# Reading a minibinder interface, one mutation at a time

A phenylalanine sits on a strand of the target, offering a binder both an aromatic ring to lean against and a backbone to pair with. It belongs to a DNA primase/polymerase bifunctional N-terminal domain-containing protein from Streptomyces. Our 82-residue minibinder lays its fourth strand alongside it and reaches across to a nearby helix. All structures and outcomes here are computed predictions, untested by experiment.

The target: MSTTADGTQRESVATWLAESLNTPGNAHRQWAQTTVAGLALGRRFAAVRLADQLVCAVAVRAPAMTTPSAVLGALGGPVIHAPHSRRFYALVPASPPGHVLGPHAEYLGLGCFLGVPRVGDDQPDELASYWFVPMARPGALCDPIRVLDLVETGTAVLSKMAEA

The starting binder: SSLSEENTVRVYVFEHEGGVFAWDELFGLYAFDEDGNPAGDFVEKLPDNIEELNPIIFRVLKNDKTFKLIQAAAREFIKKLQ

Each round mutates the working design, meaning the best so far, and is judged against it.

## Round 1: W23A

The call for W23A is that predicted binding is sharply down. The binder's Trp23, on strand 2, only grazes the target's Phe113, yet the alanine variant has no reliable pose. That contact hardly explains the loss, so the large ring may be supporting the binder's own fold. Trp23 stays.

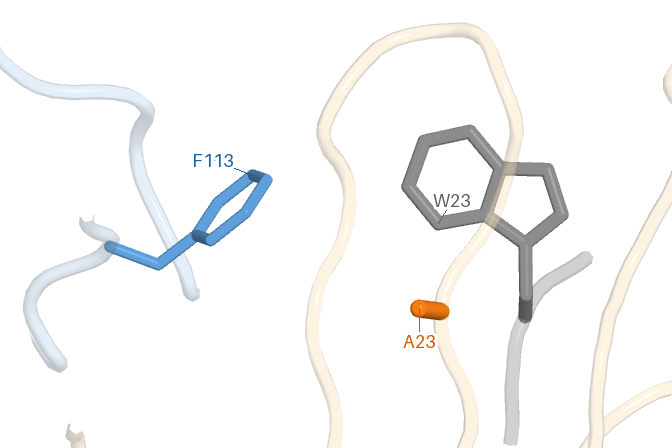
W23A beside the target's Phe113, with the old side chain gray, the new one orange and target residues blue. In every panel, a dashed line is a polar contact in that particular model; a bond that most other predictions lack is treated as absent in the text.

## Round 2: F67W

For F67W, the computed binding verdict is unfavorable. Phe67, on the binder's helix, rests against the target's Gln33 and Thr34. With tryptophan, the binder cannot be placed confidently, perhaps because the double ring crowds this spot. The mutation is dropped.

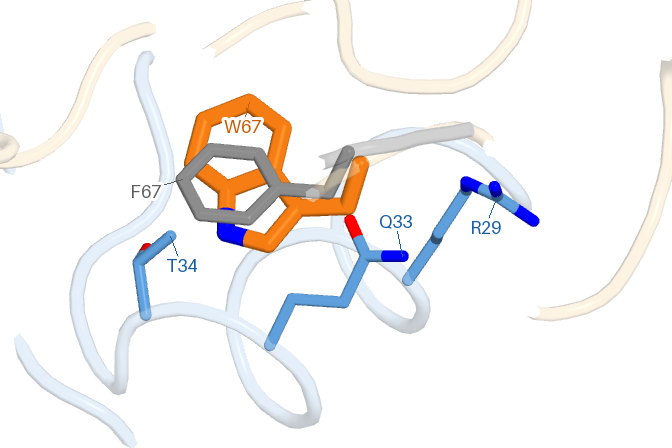
F67W, overlaid on the earlier pose, near the target's Arg29, Gln33 and Thr34.

## Round 3: G40K

The G40K variant shows greatly improved predicted binding and becomes the working design. Gly40, in a binder loop, offers only a backbone hydrogen bond to the target's Ser129. Lysine bonds backbone to backbone with Ser129 and adds packing against the target's Val36 and Ala128, plausibly through its long hydrocarbon stem.

Among other shifts, the binder's Val43 gains contact with the target's Leu114, while its Phe27 loses contacts with the target helix.

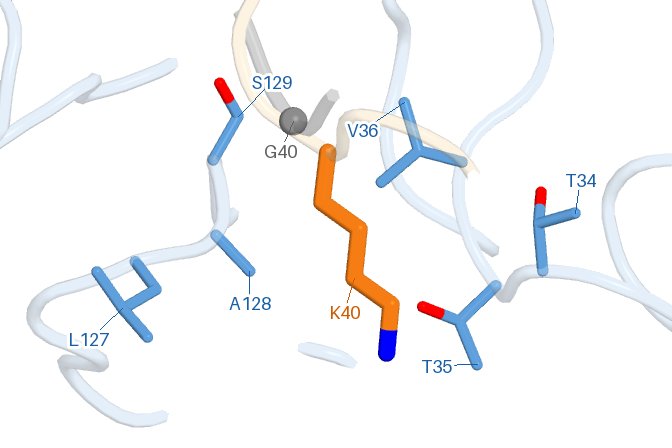
G40K among target residues including Val36, Ala128 and Ser129.

## Round 4: F42R

With F42R in place, the binder is expected to bind far worse. Its Phe42, on strand 4, lies over the target's Gly38 and Gly115 and pairs with the Gly115 backbone. Arginine yields no dependable pose. Glycines leave a flat surface that probably suits a ring much better than a flexible, charged chain. Phe42 stays.

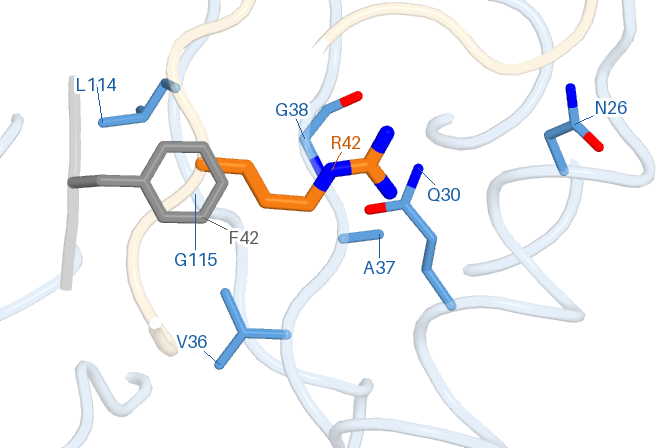
F42R, overlaid on the earlier pose, near the target's Gly38, Leu114 and Gly115.

## Round 5: E44D

The call for E44D is that modelled binding falls steeply. Glu44, also on binder strand 4, shares a backbone hydrogen bond with the target's Phe113. Aspartate keeps the charge but leaves the pose uncertain. It is a poor strand former, so it may unsettle the backbone pairing. The mutation is set aside.

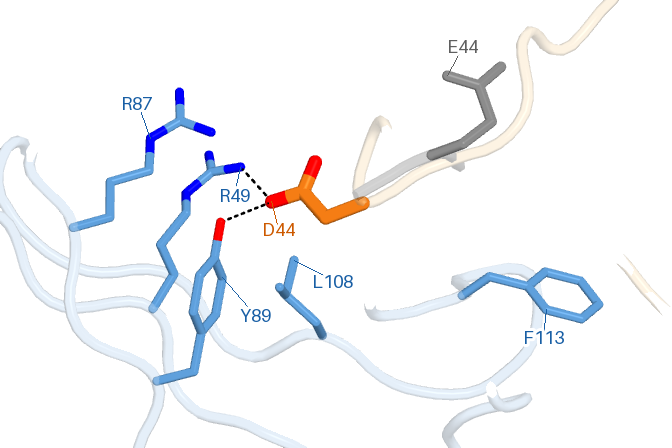
E44D with target residues including Arg49, Tyr89 and Phe113.

## Round 6: E25A

For E25A, the predicted binding verdict is neutral. This binder loop position hydrogen-bonds to the target's Asn22 through its backbone both before and after, which suggests that the acidic side chain contributes little. The working design keeps Glu25.

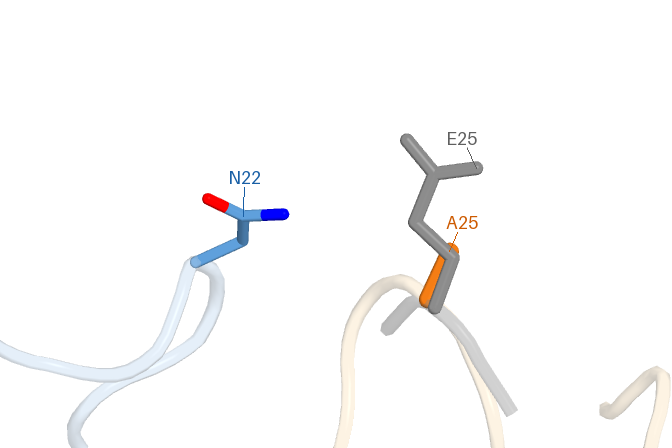
E25A beside the target's Asn22.

## Round 7: K40E

The K40E variant shows greatly reduced predicted binding. The binder's Lys40 lies against the target's Val36 and Ala128 and bonds to Ser129, whereas glutamate gives no trustworthy pose. Simply having a side chain here seems insufficient. The shorter stem, the reversed charge or both could be responsible, and Lys40 stays.

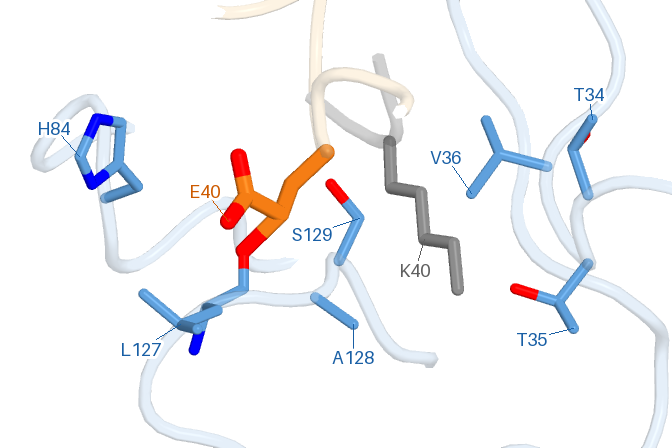
K40E among target residues including Val36, His84, Ala128 and Ser129.

## Round 8: E44V

With E44V in place, the binder is expected to bind better, and the mutation joins the working design. Valine keeps the backbone bond to the target's Phe113. Elsewhere, the binder's Tyr30 gains a hydrogen bond to the target's Gln33, and its Leu26 loses one to the target's Thr23.

Valine branches close to the backbone and favors extended strands. Together with the aspartate result, this suggests that position 44 rewards strand shape more than charge.

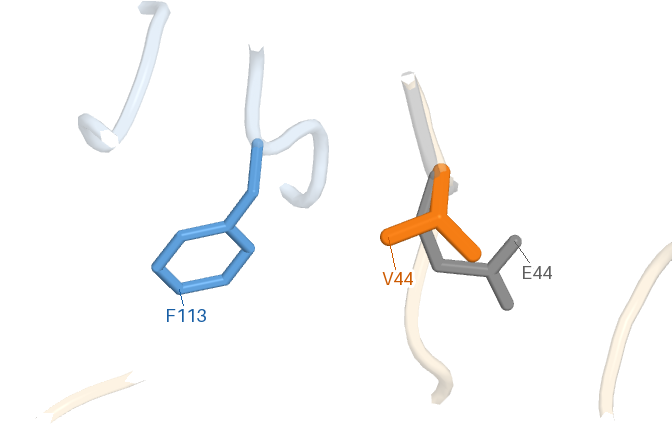
E44V beside the target's Phe113.

## Round 9: F42L

The call for F42L is that computed binding drops heavily. Leucine preserves the backbone bond to the target's Gly115 and touches its Phe113 and Leu114, but no longer covers Gly38 and Gly115. The binder's neighboring Val43 also loses its Leu114 contact. Hydrophobicity alone apparently cannot replace a flat ring, so Phe42 remains.

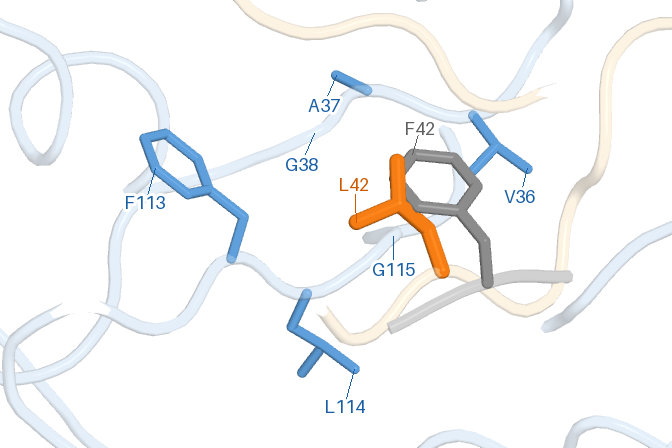
F42L with target residues including Gly38, Phe113, Leu114 and Gly115.

## Round 10: F42W

For F42W, the modelled binding verdict is unfavorable. Tryptophan retains phenylalanine's contacts with the target's Gly38, Leu114 and Gly115, including the backbone bond, and even reaches Phe113. These contacts do not explain the decline, though the bigger ring may fit with some strain. The working design is unchanged.

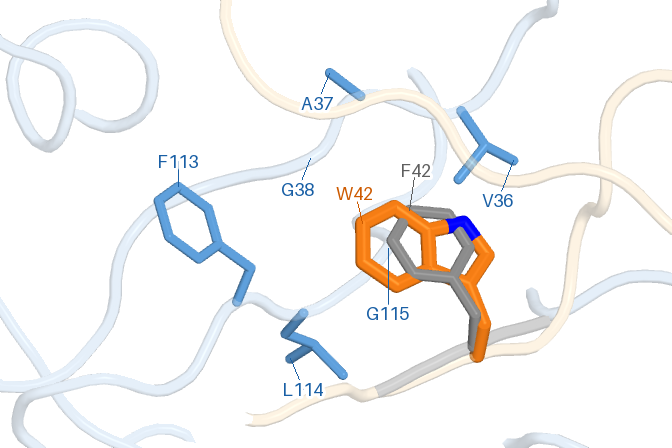
F42W with target residues including Gly38, Phe113, Leu114 and Gly115.

## Round 11: R10E

The R10E variant shows essentially unchanged predicted binding. On the binder's first strand, neither arginine nor glutamate makes lasting contact with the target, which probably explains why a full charge reversal matters so little. Arg10 is retained.

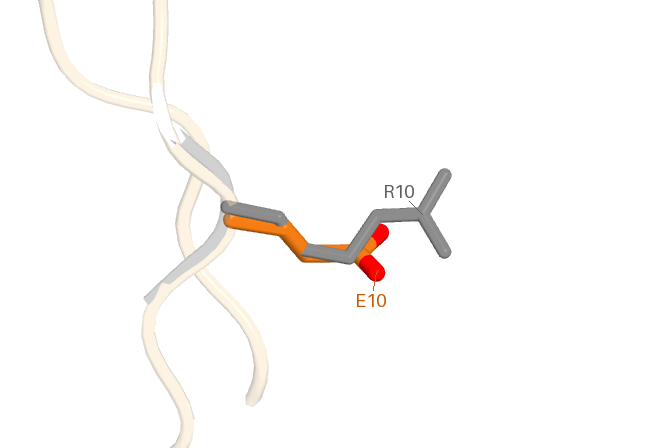
R10E, with no target residue near enough to draw.

## Round 12: Y30M

With Y30M in place, the binder is expected to bind better, and methionine is carried forward. Tyr30, on binder strand 3, leans on the target's Gln30 and hydrogen-bonds to its Gln33. Methionine keeps only the packing.

Meanwhile, the binder's Phe27 settles against Gln30, and its Leu26 loses a backbone bond to the target's Asn26. A flexible, nonpolar chain may let this region sit more comfortably against the helix, despite the lost hydrogen bonds.

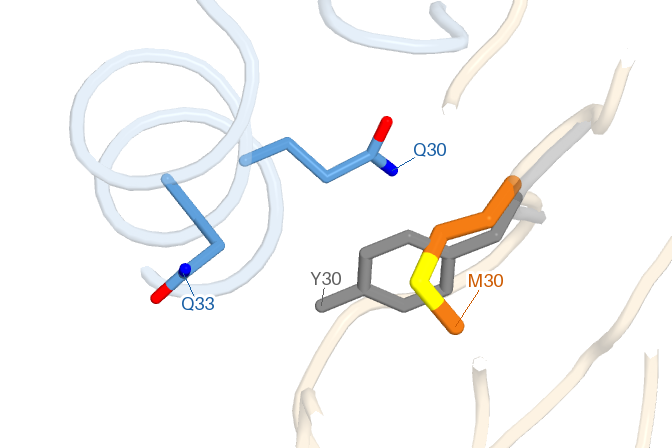
Y30M beside the target's Gln30 and Gln33.

## Round 13: P38N

The call for P38N is that predicted binding is flat. Proline and asparagine both rest against the target's Thr34 from a binder loop, so this contact does not appear to need proline's rigid ring. With no clear gain, Pro38 stays.

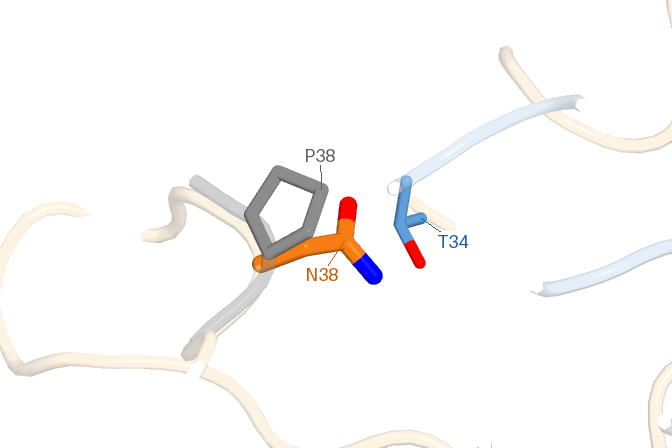
P38N beside the target's Thr34.

## Round 14: F67L

For F67L, the computed binding verdict is neutral. Leucine on the binder's helix keeps contact with the target's Gln33 but gives up Thr34, while the binder's Phe27 now touches Gln33 and may compensate. Position 67 seems to tolerate a smaller hydrophobic residue better than a larger one. Phe67 is kept.

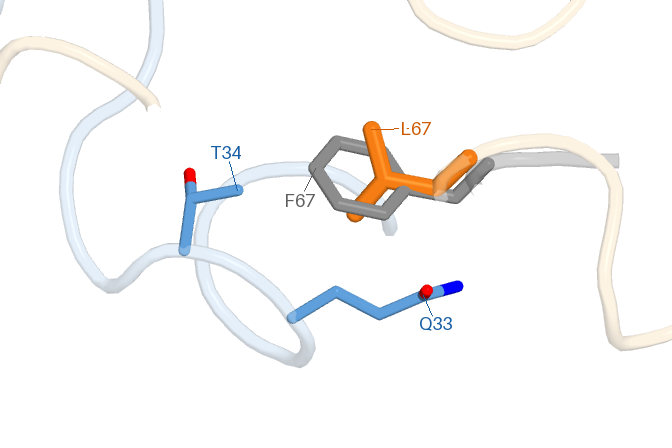
F67L beside the target's Gln33 and Thr34.

## Round 15: M30S

The M30S variant shows much weaker predicted binding. Serine scarcely reaches the target's Gln30, where methionine rests. The binder's Phe27 also loses its packing against the target's Arg29 and its backbone bond to Gln30. New contacts with the target's Asn26 and Phe113 apparently cannot make up for a short, polar side chain here. Met30 stays.

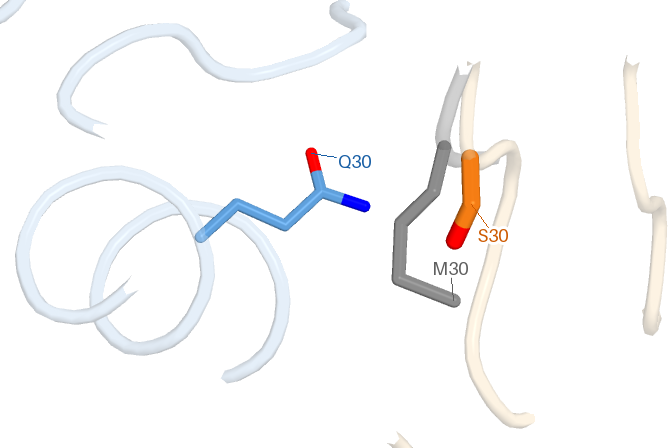
M30S beside the target's Gln30.

## Round 16: L26A

With L26A in place, the binder is expected to bind worse. The backbone hydrogen bond from this binder loop position moves from the target's Arg29 to its Asn26, and the binder's Phe27 stops packing against the target's Gln30. Leucine may help position the loop even though its backbone makes the contact. Leu26 is retained.

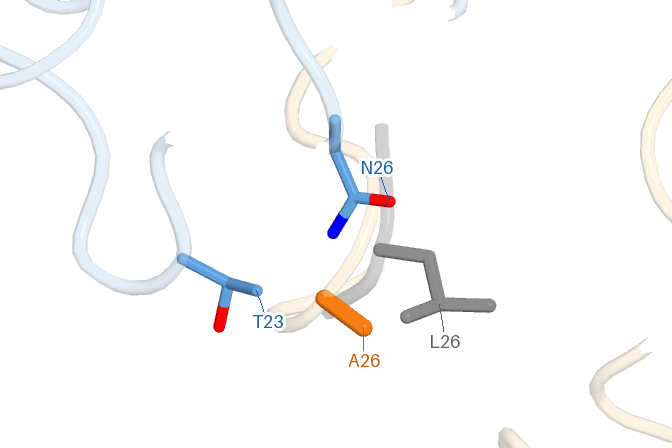
L26A, with the old binder overlaid on the new pose, near the target's Thr23 and Asn26.

## The resulting design: G40K, E44V and Y30M

The best design in the series is the one from round 12, carrying G40K, E44V and Y30M. It is predicted to bind far better than the start, with a confidently modelled interface.

Its sequence: SSLSEENTVRVYVFEHEGGVFAWDELFGLMAFDEDGNPAKDFVVKLPDNIEELNPIIFRVLKNDKTFKLIQAAAREFIKKLQ

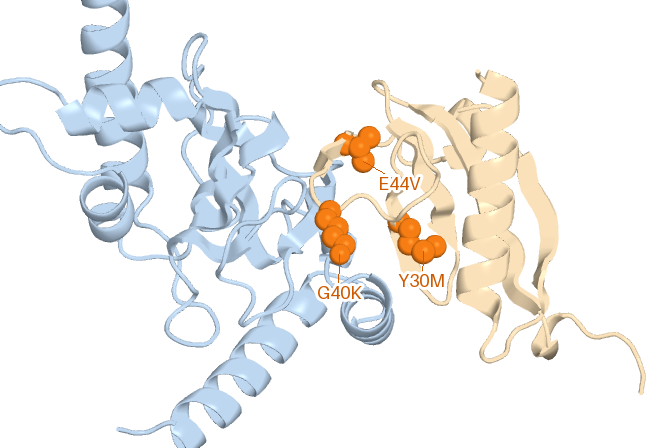
The final complex, with the target pale blue, the binder pale orange and side chains that differ from the start as orange spheres.

## What this target wants

The predictions favor a binder whose fourth strand and flanking loops pair with the target's backbone at Gly111, Phe113, Gly115 and Ser129. Along that stretch of the binder, they prefer lysine at 40 for packing, phenylalanine at 42 to cover the target's glycines, and a strand-friendly valine at 44.

Against the target helix, they favor a long, flexible, nonpolar side chain at binder position 30 and phenylalanine or leucine at 67. The binder's Trp23 and Leu26 are worth keeping, probably as structural support, while positions 10, 25 and 38 tolerate the changes tried.

The predictions argue against glycine or glutamate at 40, arginine, leucine or tryptophan at 42, aspartate at 44, serine at 30, tryptophan at 67, and trimming 23 or 26 to alanine.